Target sequence: MRITIEPERTLGIEAISVDPNYDDTIENVMCLISLKITTVSSSELELIYNGRLLPLSTTLDKQNIREGHTLQLKRRRTSCCTLL

Starting nanobody sequence: QVQLQESGGGVVGPGGSLRLACAFSGRTSDFIALAWFRQTPGEERDFVAAIQASGSSTSYGDFVEGRFTITRDNAKNTVNLQMNFLKPEDTADYYCAAIRPSFPGSFEFYWGQGTQVTVSS

Computed backbone of the complex, before any changes:
Amino acid sequence: MRITIEPERTLGIEAISVDPNYDDTIENVMCLISLKITTVSSSELELIYNGRLLPLSTTLDKQNIREGHTLQLKRRRTSCCTLL
Amino acid sequence: QVQLQESGGGVVGPGGSLRLACAFSGRTSDFIALAWFRQTPGEERDFVAAIQASGSSTSYGDFVEGRFTITRDNAKNTVNLQMNFLKPEDTADYYCAAIRPSFPGSFEFYWGQGTQVTVSS
């Protein structure tokens, strides 16, 4: 299936398309993104669908993500108080 | 831990074809994807093609425009790139990569040494 990855404006990256399978994990999708977007590390990014963070271990099928849907790509938020 | 060796580069005329091969050895069970990239002097590596380590799902850079095909041969432990209708703009060093998950959302790239493709006018 084909899906669109729409980056938040502050990333300075154009939208891209990827062609995952229904049973691919979000980790697989992040790998596809990392092949096409090299200006920001994938470890600094996260995927959002319907306003919710997508965990890496779930699948597109389990999230009801279908042909032509759009996922939002955002910079991962990290609380400075939990890093140490 | 993993070794990658590219072959099949060379010089061809415009419209010609080449087939690149990447042989890999070592620990291969935890790859998430295998890929080809290319690089011209003074530029960053550019994504060419990828194949998922499980299944047959493939992805291509936009400039490929249906001209290249990535395939995997598990019996030979190779990943191949068939390149057709080559243009002078395809002239580059072509690198094979193996991709492995590391920390959550993070990926390690293991690179071969590269093989030169030259498309002369």

The target was a ubiquitin-like domain-containing protein from Blepharisma stoltei, possibly just one domain of it. Every structure and effect on binding described here was computed, so each is a presumably sensible estimate rather than a measurement. Residues are numbered sequentially along each chain, not by an antibody scheme.

The site centred on a helical stretch of the target from Glu27 to Lys36. Binder Ile32, in the first binding loop (CDR1), lay against target Glu27, Asn28 and Cys31, while binder Pro101 and Phe107, in CDR3, covered the area around target Glu27. Binder Phe37, Phe47 and Phe109 gathered around target Leu35. At the edges, binder Ser57 in CDR2 hydrogen-bonded to the backbone of target Asp19, and the backbone of binder Gly105 bonded to target Ser42 and Ser43.

## Variant 1: Gln52Ile

Binder Gln52, in CDR2, only grazed target Asn28 and Leu32. With isoleucine there, predicted affinity increased, and this variant became the running best.

Ile52 packed against both residues, suggesting that a branched hydrocarbon suited this helix surface better than a polar amide. Binder Ser57 also gained hydrogen bonds to target Asn21 and Asp24, although binder Ile32 lost its packing on target Asn28.

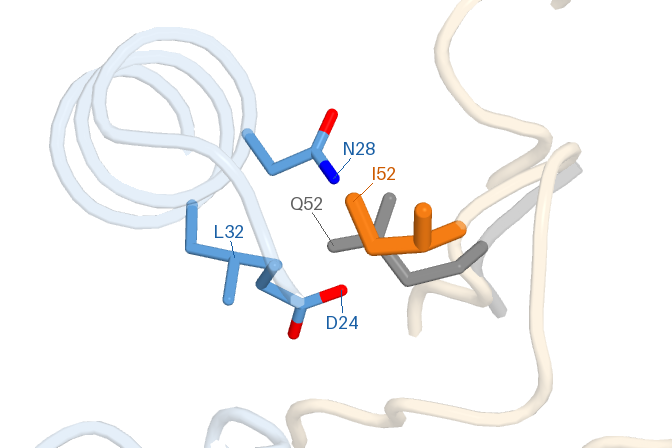
Gln52Ile is shown with the old side chain in gray, the new one in orange, and target Asp24, Asn28 and Leu32 in blue. Only one of the repeated predictions is pictured each time, with dashes for its possible hydrogen bonds; only those that persist from model to model count as bonds in the text.

## Variant 2: Ile32Arg

Arginine replaced binder Ile32, which rested on target Glu27 and Cys31. Predicted binding was reduced, and isoleucine stayed.

Arg32 kept that packing and added a salt bridge to target Glu27 and a hydrogen bond to target Asn28. However, binder Gly105 lost its bond to target Ser43, and binder Phe107 came off target Ser34. The new polar contacts probably did not repay the cost of shedding water and disturbing CDR3.

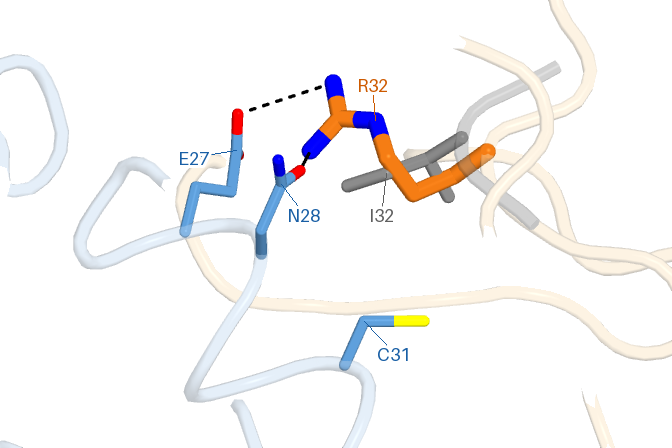
Ile32Arg is shown beside target Glu27, Asn28 and Cys31.

## Variant 3: Ile32Asn

The same binder isoleucine, lying on target Glu27 and Cys31, became asparagine. This variant was predicted to bind worse and was dropped.

Asn32 still touched target Cys31 but met target Glu27 through a hydrogen bond instead of packing. Together with the arginine result, this suggested a preference for a nonpolar side chain.

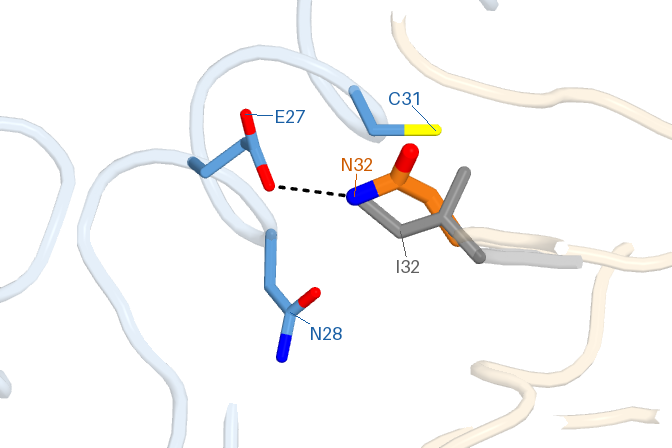
Ile32Asn is shown with target Glu27, Asn28 and Cys31.

## Variant 4: Ile52Tyr, Ser59Pro, Gly105Tyr

In CDR2, Ile52 packed against target Asn28 and Leu32, and Ser59 brushed target Leu32 and Lys36. In CDR3, Gly105 held target Ser42 and Ser43 through its backbone. Predicted affinity fell, and none of the mutations was kept.

Binder Tyr105 preserved those bonds and reached target Met30, Leu56 and Arg76. Binder Tyr52 traded target Leu32 for Cys31, while Pro59 settled on target Leu32. Binder Ser57 lost its bonds to target Asn21. A disturbed CDR2 may have outweighed the added packing, but no single mutation could be blamed.

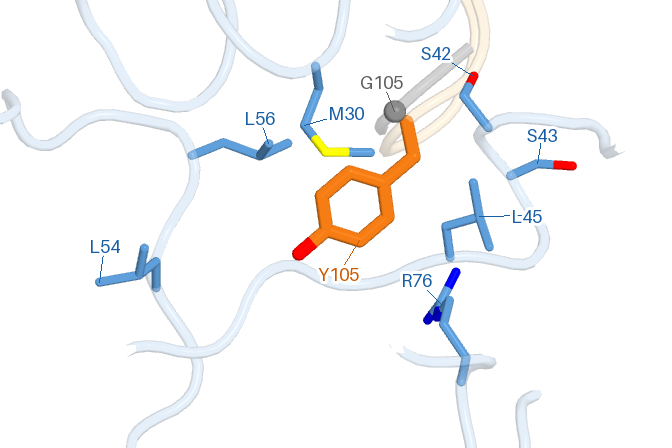
Gly105Tyr is shown among target residues including Met30, Ser42, Ser43, Leu56 and Arg76.

## Variant 5: Asp30Ser

Binder Asp30, in CDR1, had no lasting contact with the target. Serine left predicted binding essentially unchanged, and the running best stood. Ser30 made no stable contact either, so the lost charge apparently mattered little.

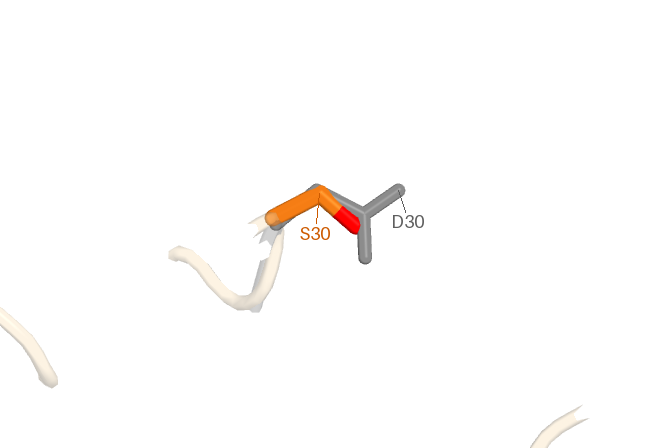
Asp30Ser is shown with no target residue near enough to draw.

## Variant 6: Pro104Tyr

Binder Pro104, in CDR3, skimmed target Ser43, Leu56 and Arg76. Predicted affinity held about level with tyrosine, which was not adopted. The ring only grazed target Ser43 and Arg76, apparently finding no surface to settle on.

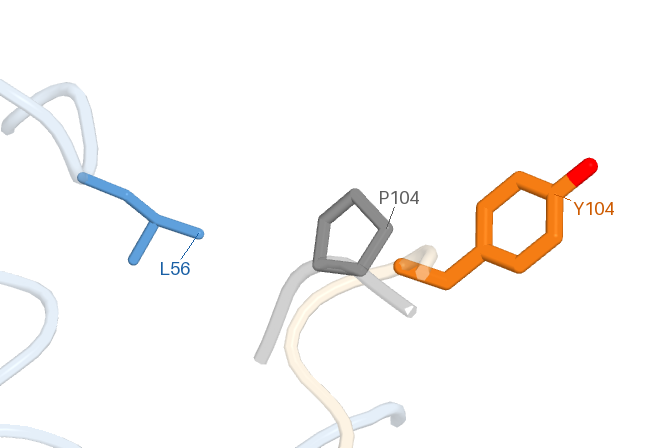
Pro104Tyr is shown near target Leu56.

## Variant 7: Ser59Arg, Ser106Ala, Phe107Tyr

Binder Ser59 lightly touched target Leu32 and Lys36, as binder Ser106 did target Ser42 and Ser43. Binder Phe107 lay across target Glu27, Met30, Cys31, Ser34 and Ser42. Predicted affinity decreased sharply, and the set was discarded.

Tyr107 hydrogen-bonded to the backbone of target Glu27, but its packing shrank to target Met30 and Cys31. Arg59 bonded to the backbone of target Asp19 and Ala106 packed on target Ser43, while binder Ile32, Ile52 and Ser57 all gave up contacts. Fitting a hydroxyl into a snug site may have shifted the interface, though the other mutations could have contributed.

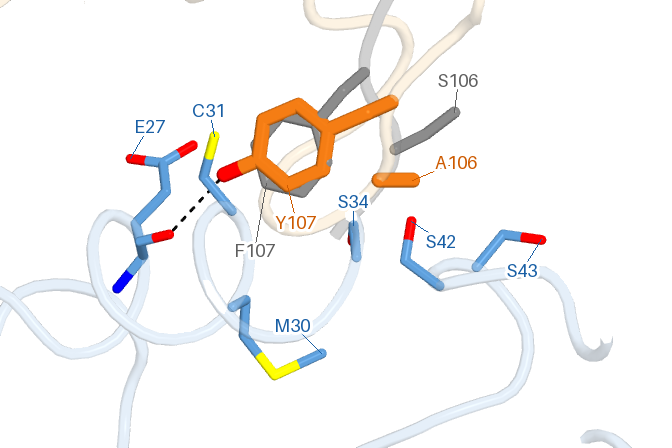
Phe107Tyr and Ser106Ala are shown with target Glu27, Met30, Cys31, Ser34, Ser42 and Ser43.

## Variant 8: Pro104Thr

Threonine replaced binder Pro104, at the fringe of target Ser43, Leu56 and Arg76. Predicted binding was about the same, so proline remained. Thr104 merely brushed target Ser43, consistent with a peripheral position.

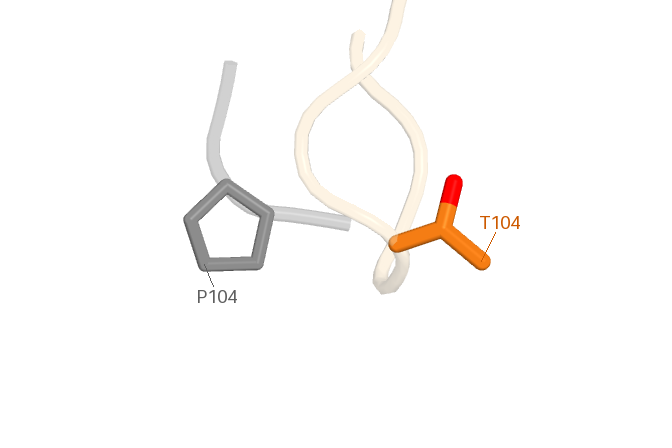
Pro104Thr is shown with the old binder laid onto the new pose and no target residue close enough to draw.

## Variant 9: Gly55Ser

Binder Gly55, in CDR2, made no consistent target contact. Serine improved predicted binding and joined Ile52 in the running best.

Ser55 hydrogen-bonded to target Asp24 and, through its backbone, to target Asn21. Binder Ser54 gained a bond to target Asn28, and binder Ile32 regained its packing there. A small hydroxyl is a natural partner for a carboxylate, and it probably helped seat CDR2 against this polar target loop.

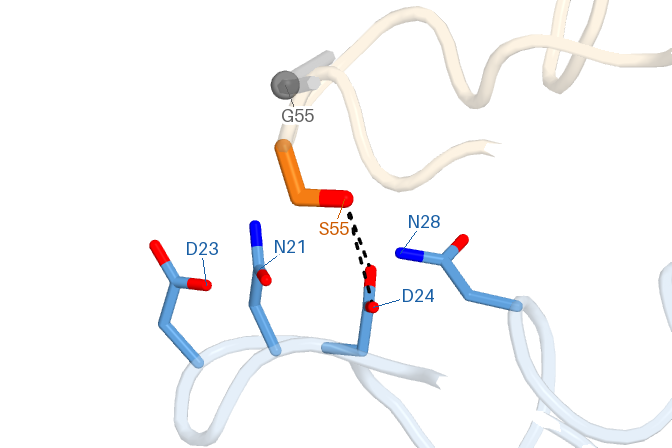
Gly55Ser is shown with target Asn21, Asp23, Asp24 and Asn28.

## Variant 10: Asp30Ser, Ile32Leu, Ser57Gly

Binder Asp30 had no steady partner, Ile32 packed against target Glu27, Asn28 and Cys31, and Ser57 hydrogen-bonded to target Asn21 and Asp24. Predicted affinity hardly moved, and the running best was retained.

Binder Ser30 stayed free, and binder Leu32 packed on target Glu27 and Cys31. Gly57 lost the serine's bonds, but binder Thr58 formed a backbone bond with target Asp19, and binder Ser55 and Ser59 gained packing. These gains may have offset the loss.

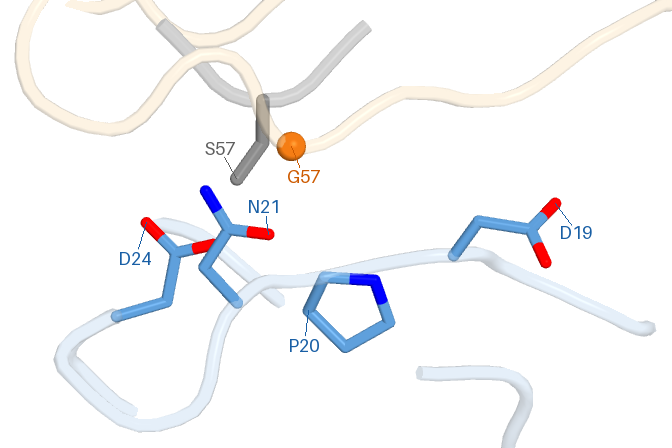
Ser57Gly is shown with target Asp19, Pro20, Asn21 and Asp24.

## Variant 11: Phe103Ala

Binder Phe103, in CDR3, had no persistent target contact. Trimming it to alanine made no real difference to predicted affinity and was not carried forward. Ala103 was equally unengaged, suggesting that the ring contributed little to the interface.

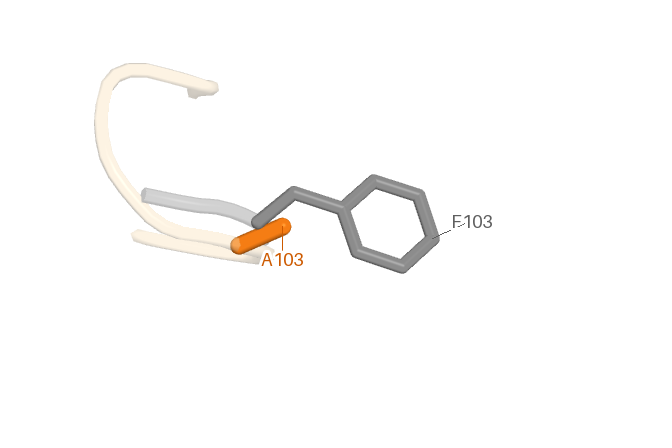
Phe103Ala is shown with no target residue within drawing range.

## Variant 12: Ser57Asp, Thr58Ser, Ile99Thr

In CDR2, Ser57 bonded to target Asn21 and Asp24, and Thr58 grazed target Asp19. In CDR3, Ile99 rested on target Cys31. Predicted binding was greatly reduced, and the mutations were dropped.

Asp57 still bonded to target Asn21 but placed a negative charge beside target Asp24. Binder Ser54 lost its bond to target Asn28, and binder Ser55 its bond to target Asn21. Ser58 changed little, while Thr99 only skimmed target Cys31 and Leu35. Charge repulsion was a plausible cause, though it was not tested alone.

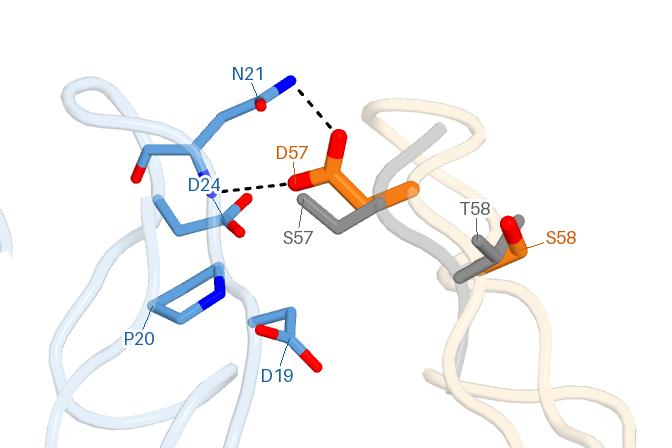
Ser57Asp and Thr58Ser are shown beside target Asp19, Pro20, Asn21 and Asp24.

## Variant 13: Ile32Leu

Binder Ile32, against target Glu27, Asn28 and Cys31, became leucine with no accompanying mutation. The variant was predicted to bind about equally well, and isoleucine stayed. Leucine lost target Asn28 but kept the other packing, supporting the idea that nonpolar character mattered more than exact shape.

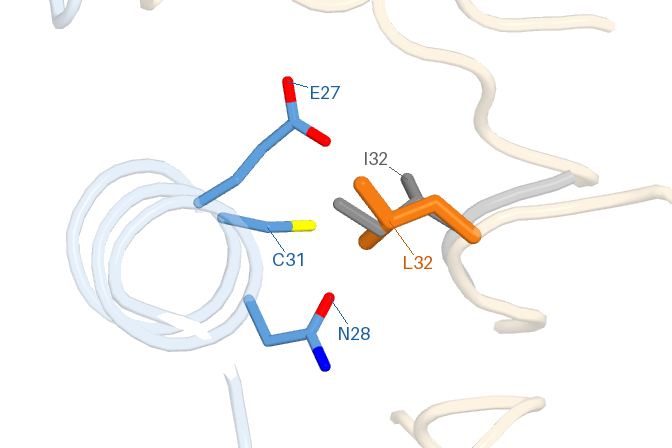
Ile32Leu is shown against target Glu27, Asn28 and Cys31.

## Variant 14: Ser56Asn, Ser57Tyr, Phe107His

Binder Ser56 brushed target Asn21, Ser57 bonded to target Asn21 and Asp24, and Phe107 covered target Glu27, Met30, Cys31 and Ser34. Predicted affinity fell steeply, leaving the running best in place.

Asn56 had no stable contact, Tyr57 engaged target Asp19 instead of the serine's partners, and binder Ser55 lost its bond to target Asn21. His107 bonded to target Ser42 but packed only on target Met30 and Cys31. Bulk at position 57 and a smaller, polar ring at 107 could both have hurt.

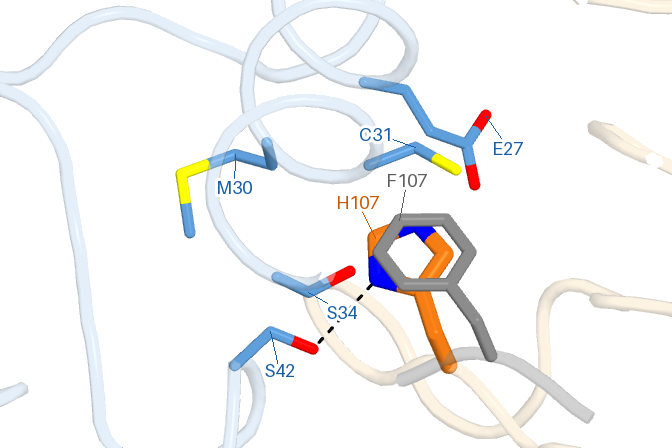
Phe107His is shown with target Glu27, Met30, Cys31, Ser34 and Ser42.

## Variant 15: Ala50Leu, Ser54Tyr, Ser56His

Within CDR2, Ala50 grazed target Leu35, Ser54 hydrogen-bonded to target Asn28, and Ser56 lightly touched target Asn21. Predicted binding was effectively unchanged, and nothing was kept.

Leu50 packed against target Cys31, Leu32 and Leu35, but binder Ile99 came off target Cys31. Tyr54 lost the serine's bond, and His56 found no steady partner. Gains and losses may have cancelled.

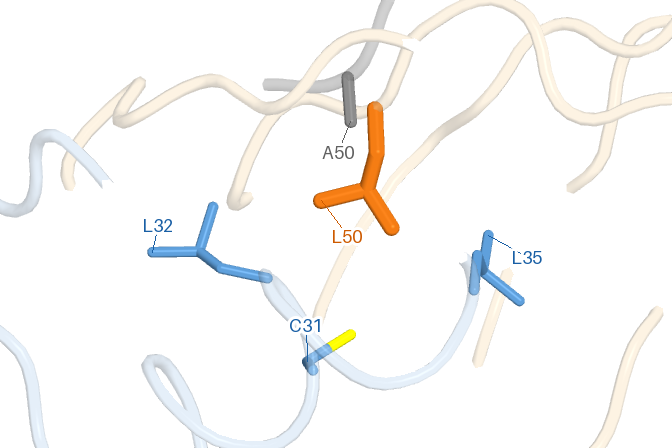
Ala50Leu is shown with target Cys31, Leu32 and Leu35.

## Variant 16: Ser56Gly, Ile99Val, Arg100Glu

Binder Ser56 skimmed target Asn21, Ile99 packed on target Cys31, and its CDR3 neighbour Arg100 had no lasting contact. Predicted affinity stayed about level, so the running best stood.

Val99 barely reached target Cys31, and binder Gly56 and Glu100 made no steady contacts. Even a charge reversal was tolerated in this combination, presumably because it lay outside the interface.

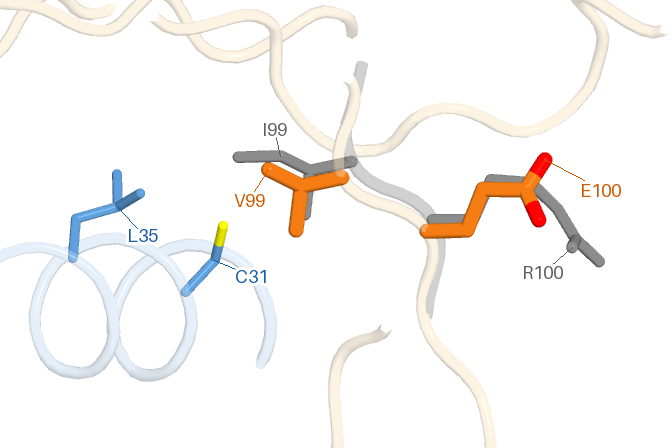
Ile99Val and Arg100Glu are shown with target Cys31 and Leu35.

## Variant 17: Ser57Lys

Lysine replaced binder Ser57, the hydrogen-bond partner of target Asn21 and Asp24. Predicted affinity decreased, and serine was retained.

Lys57 lay along target Asp19, Pro20 and Asn21 and formed a salt bridge with that aspartate. The serine's bonds vanished, as did the backbone bond from binder Ser55 to target Asn21. That backbone bond had also broken in the variants carrying aspartate or tyrosine here, but survived with glycine, suggesting that larger residues displaced the loop.

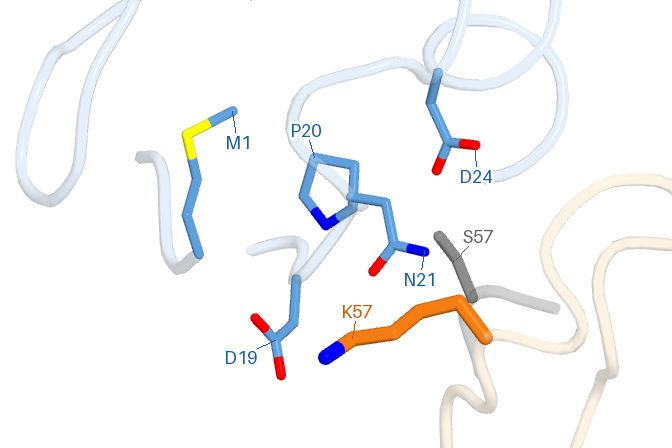
Ser57Lys is shown with target Met1, Asp19, Pro20, Asn21 and Asp24.

## Variant 18: Pro104Arg

Binder Pro104, in glancing contact with target Ser43, Leu56 and Arg76, became arginine. Predicted binding was much the same, and proline stayed. Arg104 only brushed target Ser43 and Arg76. Binder Gly105 lost its bond to target Ser43, apparently at little cost.

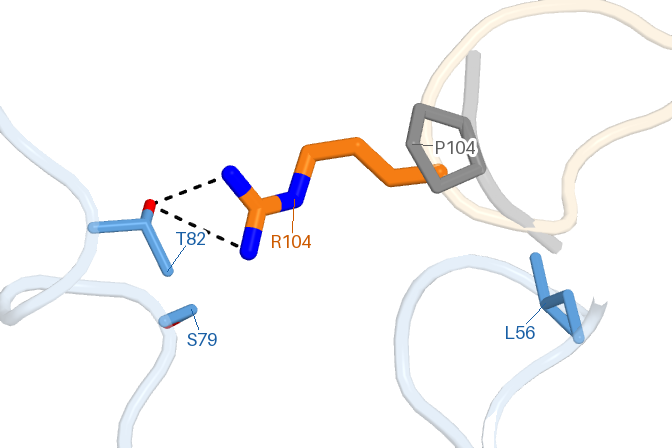
Pro104Arg is shown near target Leu56, Ser79 and Thr82.

## Variant 19: Phe31Ile, Ala53Leu, Phe109Tyr

Phe31 in CDR1 and Ala53 in CDR2 had no stable target contacts, while Phe109 in CDR3 lay on target Leu35. Predicted affinity rose, and all three mutations entered the running best.

Tyr109 still packed on target Leu35, and binder Ile31 and Leu53 remained unengaged. Binder Ile32 lost its packing on target Glu27 and Asn28, and binder Phe47 came off target Lys36. The contacts did not explain the gain, and no one mutation could be credited.

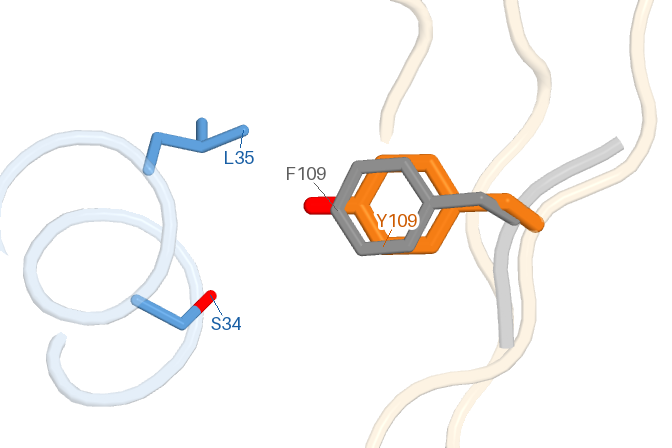
Phe109Tyr is shown beside target Ser34 and Leu35.

## The resulting design

Variant 19 was the overall best, carrying Phe31Ile, Gln52Ile, Ala53Leu, Gly55Ser and Phe109Tyr. It was predicted to bind far better than the starting nanobody, with a confidently modelled interface.

Final sequence: QVQLQESGGGVVGPGGSLRLACAFSGRTSDIIALAWFRQTPGEERDFVAAIILSSSSTSYGDFVEGRFTITRDNAKNTVNLQMNFLKPEDTADYYCAAIRPSFPGSFEYYWGQGTQVTVSS

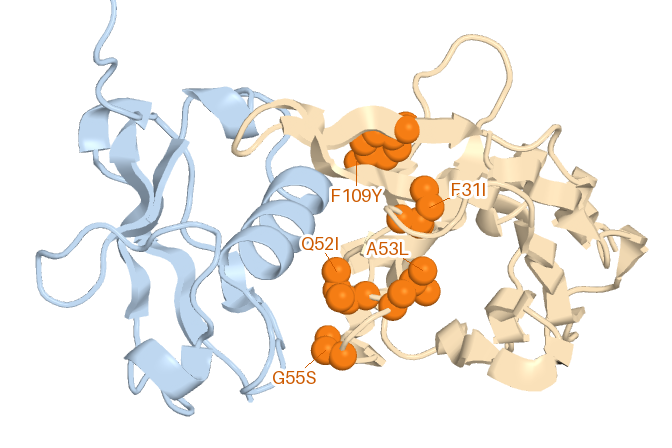
The whole final complex is shown with the target in pale blue, the binder in pale orange, and side chains that differ from the start as orange spheres.

## What this target wants from a binder

The predictions favored nonpolar packing along the target helix. That meant isoleucine at binder position 52 against target Asn28 and Leu32, isoleucine or leucine at binder position 32 against target Cys31, and phenylalanine at 107 across target Glu27, Met30, Cys31 and Ser34. Binder Phe37, Phe47 and Tyr109 surrounded target Leu35, although the two framework phenylalanines were never varied.

Against target Asn21 and Asp24, the predictions favored small hydrogen-bonding residues, with serine at binder positions 55 and 57. Binder positions 30, 103 and 104 tolerated the changes tried but offered no gain.

The predictions argued against polar or charged residues at binder position 32 and bulky or charged ones at 57. They also disfavored more polar rings at 107, though these were tried only alongside other mutations. Neither new salt bridge improved predicted binding, and each came with the loss of contacts already in place.